The target is a cold-shock protein from Paenibacillus contaminans, or possibly one domain of it.

Target sequence: MQKVKPKYTGTVTLYLRNRDYGFIRPDDGEVDVFVHYDDLQMTGIMSLRKGDRVAFDVRQDGKKTRAVNVEVS

The binder is a nanobody, starting from this sequence: QVQLQESGGGLVQPGGSLRLSCTASESMVNIVLIGWYRQISGKERELVARITSEGSITDYSDSVKGRFTITRDNTKNTVYLQMNSLKRGDTAVYYCNAWALRGRGAENIWGQGTQVTVSS

Folding the sequences together gives this model.
């Protein structure tokens, strides 16, 4: 069974290791998307750097938004 | 719910200056990234400038570097965009955008926009 790949691609524009969050600029979007370290851990990522290319999904819980299923390319 | 109110737009001649303000309806302690996008007529919104909650990191688009400066005053819940050496190509609606931390996620918030027109 082939693994479903994340829907979006983008570039990390900010990651604050001491705050456990960062932002990803989607290739097709206007505004950067928030990502928390806890969601990075779920896919085995320990940190991000500005300029990293990533694939990700967007989870929306009411008004809250975050990137999930993040994979570094 | 956080609301953002922009002000300071208007008509200015090329080479002139304007200062935009964006005021948040709540304390900015949870606003972790705030800044300005603009929409030039007929184009998609594009990043202009943004600043982190501590003010330690700023990010500018190449088209405004050296001319625009973003600053943050947490005691007034306000972010400023000082726009110098304005060009006709800077004519746009300028929107404030913020990310407010909500636990392990964040809320993205847009202002209503303010028109900047650079014309003789």

The site lies mostly on the target's strands, where Y21, F23 and F34 form an aromatic patch. Around it are the acidic E30, D32 and D38 and the basic R19, R25, K63, K64 and R66. Numbering is sequential along each chain and follows no antibody scheme.

All structures and outcomes here are computed, with each verdict resting on a modelled interface score and not on an experiment. Each variant is compared with the parent sequence, meaning the best design so far, and all changes are in the binder.

Binder N108, in CDR3, only grazes target V31 and K63. What does N108E do?

Prediction: The change is deleterious. Glutamate stays just as peripheral, while binder W99 loses its contacts with target D32 and binder V32 leaves target F23. These losses may outweigh a new contact between binder E44 and target E30.

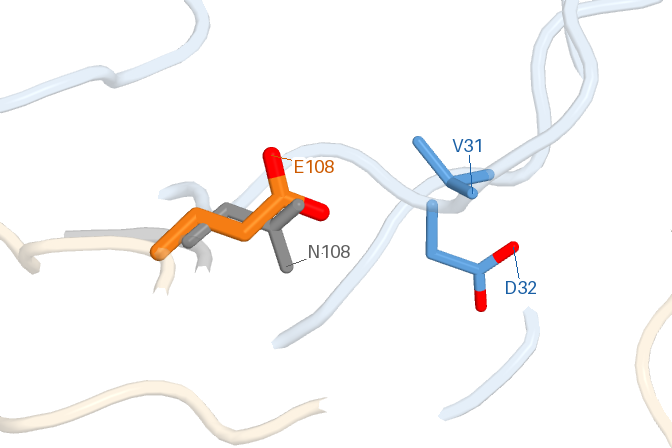
N108E is shown near target V31 and D32, with the old side chain gray, the new one orange and target residues blue. In every panel, a dashed line is a polar contact in that particular model; the discussion ignores those that don't recur across predictions.

In CDR1, V32 rests against target Y21 and F23, while R102 of CDR3 lies against target K64. How does V32Y/R102I fare?

Prediction: It ranks far lower. Isoleucine keeps the K64 contact, but tyrosine trades target F23 for F34, which binder L101 no longer touches. The large ring may crowd the patch, though neither change is tested alone.

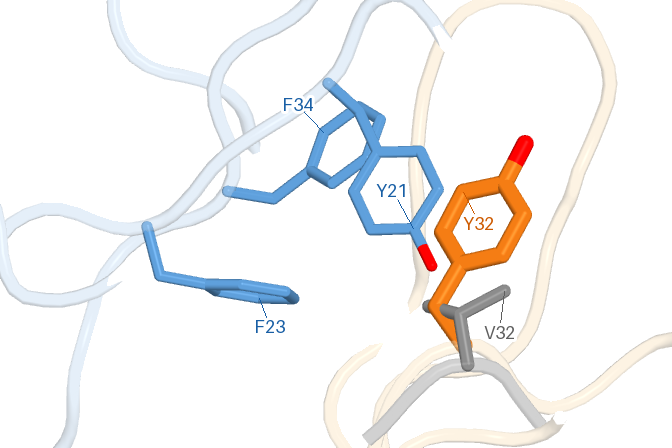
V32Y is shown with target Y21, F23 and F34.

S53 of CDR2 brushes target Y21. A106 of CDR3 touches target F34 and forms a backbone-to-backbone hydrogen bond with target T65. What follows from S53T/A106T?

Prediction: The variant is inferior by the score. T106 keeps alanine's contacts, and T53 has no steady partner. Binder W99 loses its packing against target V33, F34 and T65, and binder R104 nears the like-charged target R66; either shift could contribute.

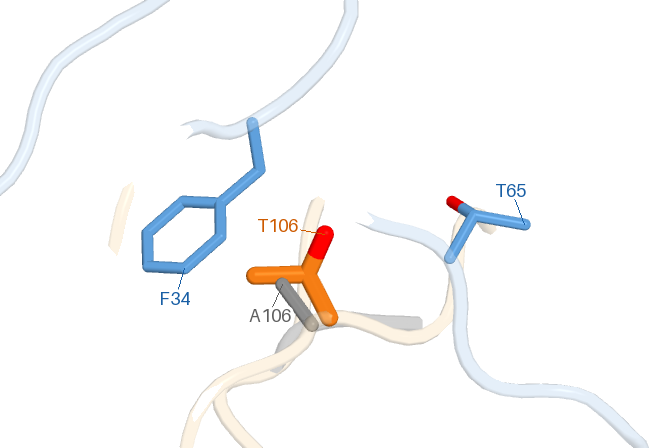
A106T is shown with target F34 and T65.

R50 of CDR2 hydrogen-bonds to target T13 and forms a salt bridge with D32, although it sits near the target's positive R25. What if R50N/A106E replaces both it and the alanine beside target F34?

Prediction: This is a loss. E106 gains a salt bridge with target R66, but N50 scarcely reaches R25 and D32, and binder I57 leaves target L14. The new charge pair probably cannot repay what is given up.

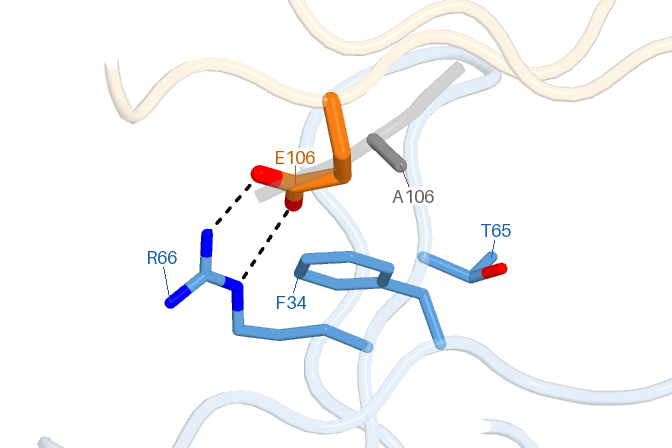
A106E is shown with target F34, T65 and R66.

W99 of CDR3 spreads over target F23, D32, V33, F34 and T65 and hydrogen-bonds to the D32 backbone. How does W99Y compare?

Prediction: The change is advantageous, and the variant becomes the parent sequence. Tyrosine retains F23, D32 and the hydrogen bond but gives up the rest, and binder V32 slips off target F23. The smaller ring may fit more comfortably, but the contacts alone do not explain the gain.

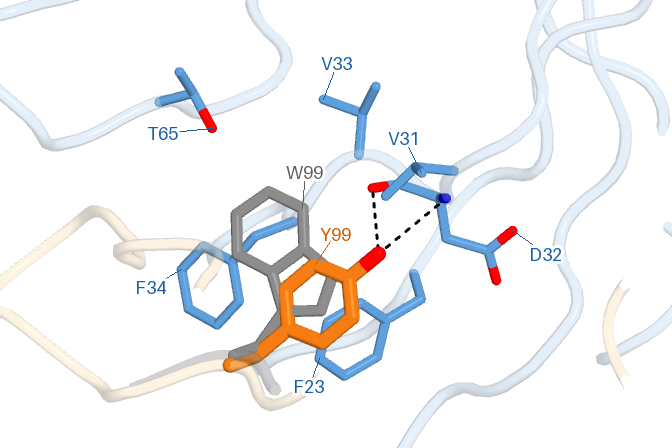
W99Y is shown with target F23, V31, D32, V33, F34 and T65.

R104 of CDR3 now lies against target H36 and D38, and binder A106 still meets target F34 and T65. What comes of R104Q/A106W?

Prediction: The pair is severely damaging, and the nanobody cannot be placed with confidence. Tryptophan may be too bulky beside the paired backbones, and removing a positive charge near D38 may add to the cost.

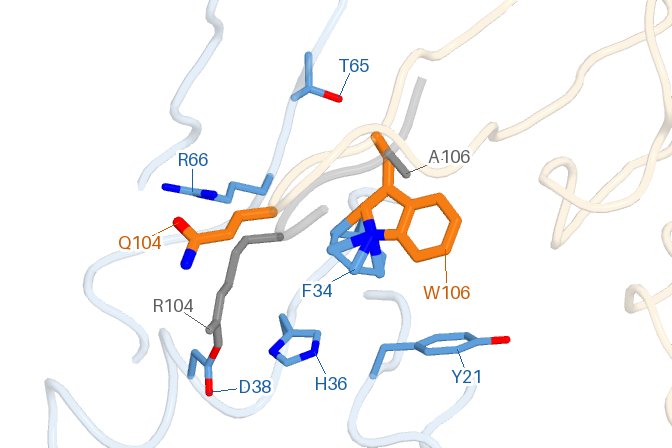
R104Q/A106W is shown with target Y21, F34, H36, D38, T65 and R66.

L33 of CDR1 leans on target F23. What happens with its isomer, in L33I?

Prediction: The loss is large. Isoleucine still touches F23, but binder Y99 stops packing against target D32. Branching closer to the backbone may disturb the local fit, although so small a contact difference hardly explains the size of the drop.

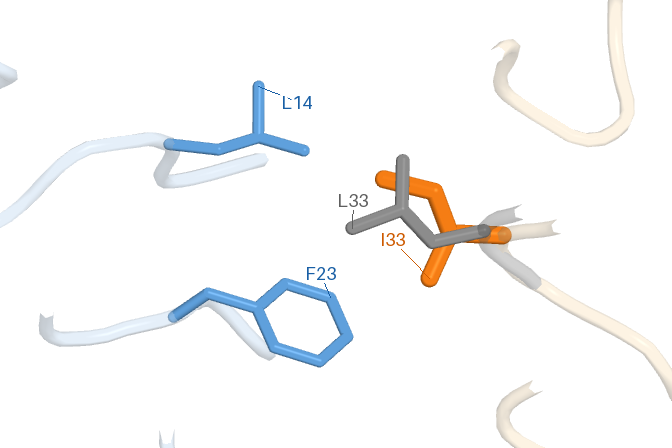
L33I is shown with target L14 and F23.

L33V/G105K replaces the same leucine on target F23, along with a CDR3 glycine that skims target F34, T65 and R66. Where does it rank?

Prediction: It falls far below the parent sequence, with no reliable model of the complex. Valine branches as isoleucine does, which fits a preference for leucine, but the lysine could also be responsible.

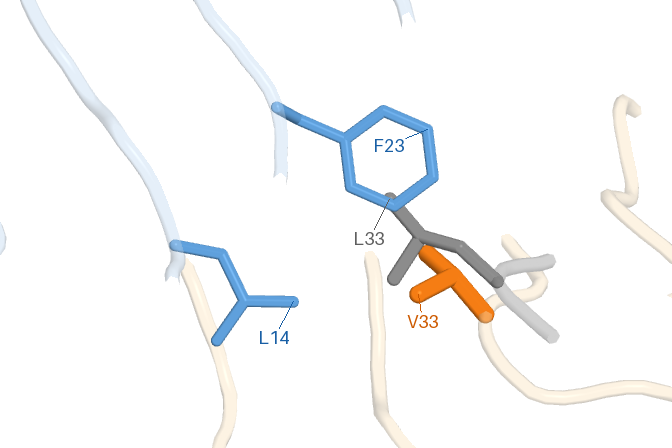
L33V is shown with target L14 and F23.

Binder V32 now touches only target Y21, while A106 keeps its hold on target F34 and the T65 backbone. What is the effect of V32I/A106T?

Prediction: The pair is beneficial and is carried forward. I32 spans target Y21, F23 and F34, and T106 preserves alanine's contacts. Fuller coverage of the aromatic patch is a plausible reason, though neither change is isolated.

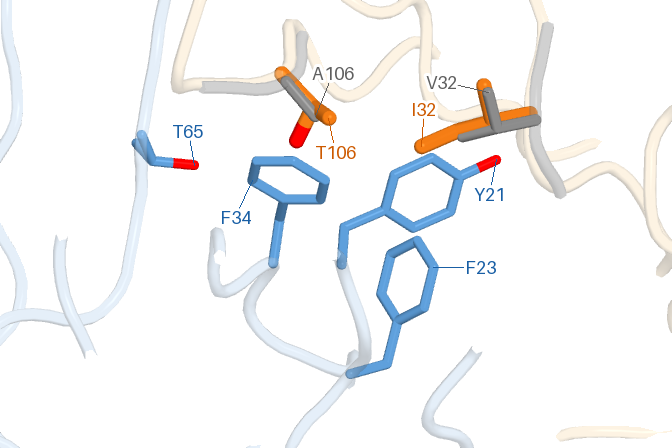
V32I/A106T is shown with target Y21, F23, F34 and T65.

In this parent sequence, R104 forms a salt bridge with target D39 and lies near target R66, while G105 makes only glancing contact with target F34, T65 and R66. How does R104K/G105S turn out?

Prediction: It is superior by the score and becomes the parent sequence. K104 packs against target H36 and D38, forming a salt bridge with the latter. S105 meets target K64 and R66 and hydrogen-bonds to the T65 backbone. A better placed charge and an added polar anchor may both help.

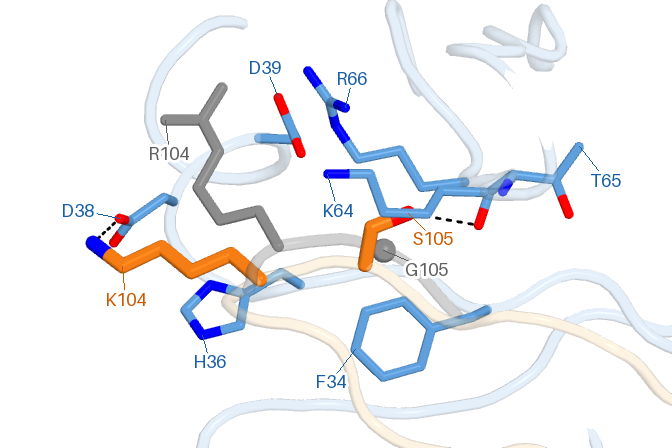
R104K/G105S is shown with target F34, H36, D38, D39, K64, T65 and R66.

Binder S105 touches target K64 and R66, binder T106 touches target F34, and both bond to the T65 backbone. What does S105T/T106V bring?

Prediction: The variant ranks lower, although both new residues keep those contacts. Farther away, binder E44 approaches the like-charged target E30, while binder R45 gains a backbone hydrogen bond to it. These mixed shifts offer no clear explanation.

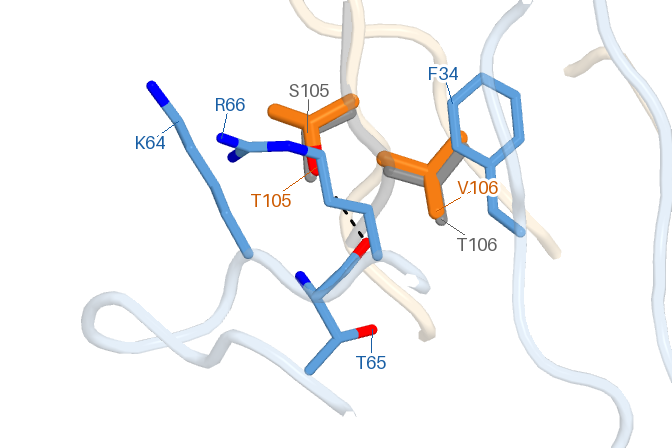
S105T/T106V is shown with target F34, K64, T65 and R66.

In CDR2, R50 bonds to target T13 and D32, and E54 forms a salt bridge with target R19. What about R50L/E54L?

Prediction: The result is strongly deleterious, leaving no trustworthy placement of the binder. Leucine side chains can form none of these polar bonds, which is a likely cause.

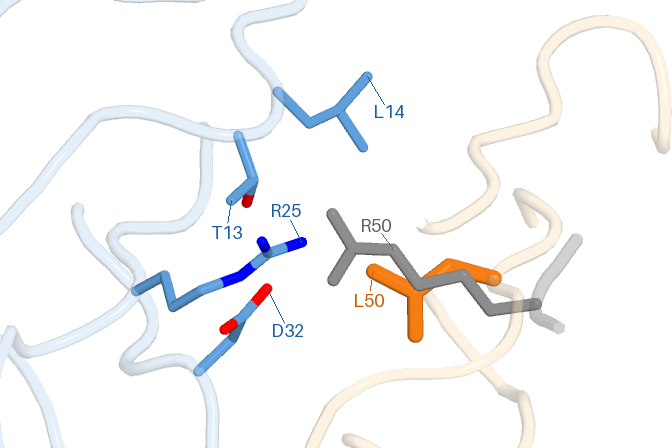
R50L is shown with target T13, L14, R25 and D32.

Binder I32 covers the target's aromatic patch, and K104 engages target H36 and D38. How do two tyrosines, I32Y/K104Y, perform?

Prediction: They rank far lower, and the arrangement of the complex is uncertain. Both variants with tyrosine at position 32 do badly, suggesting a size limit, but this one also removes the charge that pairs with D38.

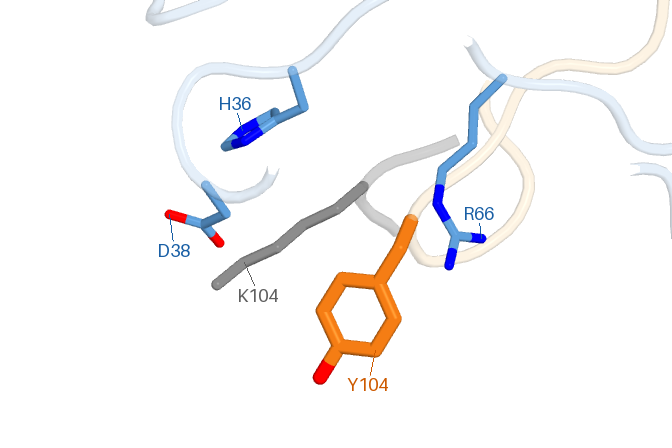
K104Y is shown with target H36, D38 and R66.

Binder R50 and Y99 both hold target D32, and they also touch target T13 and F23, respectively. Where does R50H/Y99W land?

Prediction: It is far inferior by the score. Tryptophan keeps tyrosine's contacts and adds target V31 and T65, but histidine hardly reaches R25 and D32. Losing arginine's bonds while undoing W99Y probably outweighs the additions, including a salt bridge between binder D59 and target R25.

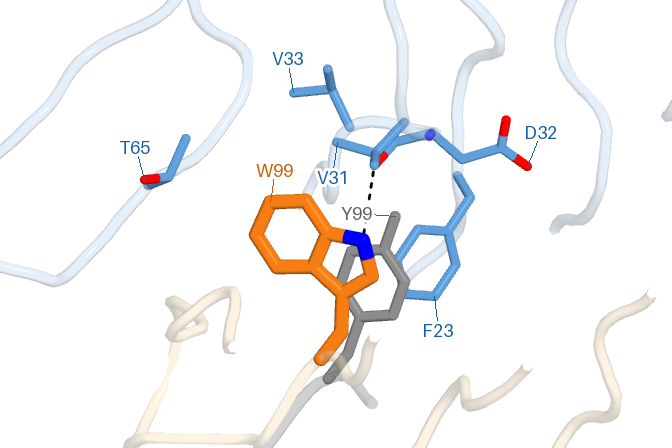
Y99W is shown with target F23, V31, D32, V33 and T65.

Binder Y99 sits against target F23 and D32 and bonds to the D32 backbone. What does Y99N do?

Prediction: The change is damaging. Asparagine retains only F23, apparently too short to reach D32. Binder S105 also switches its hydrogen bond from the target's T65 backbone to R66.

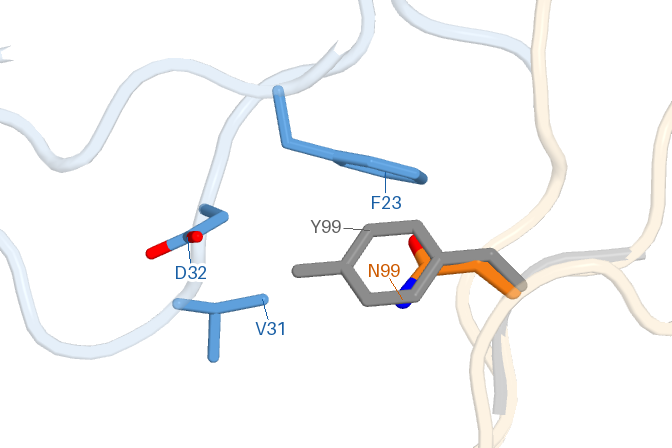
Y99N is shown with target F23, V31 and D32.

Binder E54 pairs with target R19, and binder R102 rests on target K64. How does E54G/R102S compare?

Prediction: The pair is about neutral, and the parent sequence stays. G54 has no steady contact, while S102 touches and hydrogen-bonds to K64, which binder E107 now also meets. The R19 salt bridge may be dispensable, or the new contacts may offset its loss.

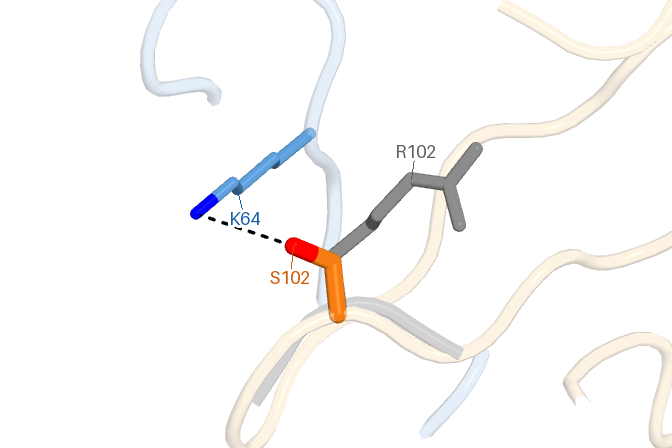
R102S is shown with target K64.

The best design overall is V32I/W99Y/R104K/G105S/A106T, which ranks far higher than the start and has a confidently predicted interface.

Final sequence: QVQLQESGGGLVQPGGSLRLSCTASESMVNIILIGWYRQISGKERELVARITSEGSITDYSDSVKGRFTITRDNTKNTVYLQMNSLKRGDTAVYYCNAYALRGKSTENIWGQGTQVTVSS

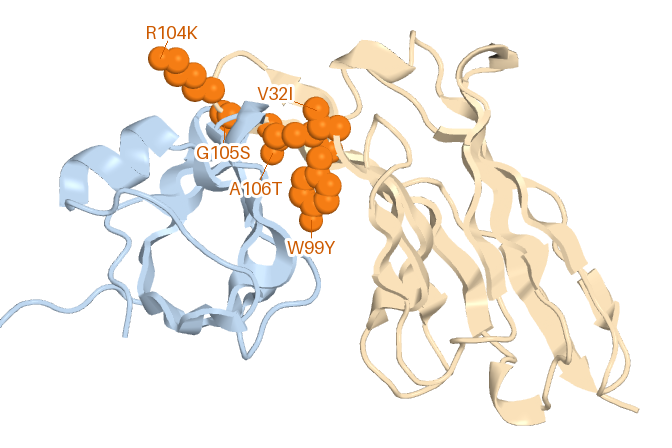
The final complex is shown with the target pale blue, the binder pale orange and side chains that differ from the start as orange spheres.

Against this target, the predictions favor closely fitted side chains on the aromatic patch. That means isoleucine at binder position 32, leucine at 33, and at 99 a tyrosine that reaches both target F23 and the D32 backbone. The evidence is most direct at 33 and 99, where changes are tested alone.

Around the patch, they favor polar anchors: arginine at 50 for target T13 and D32, lysine at 104 for target D38, and serine at 105 with a compact threonine at 106 along the target's T65 backbone. These preferences come from paired changes, as does the apparent freedom at 54 and 102. The predictions argue against large aromatics at 32 or 106, β-branched residues at 33, a short side chain at 99, and removal of the positive charge at 50 or 104.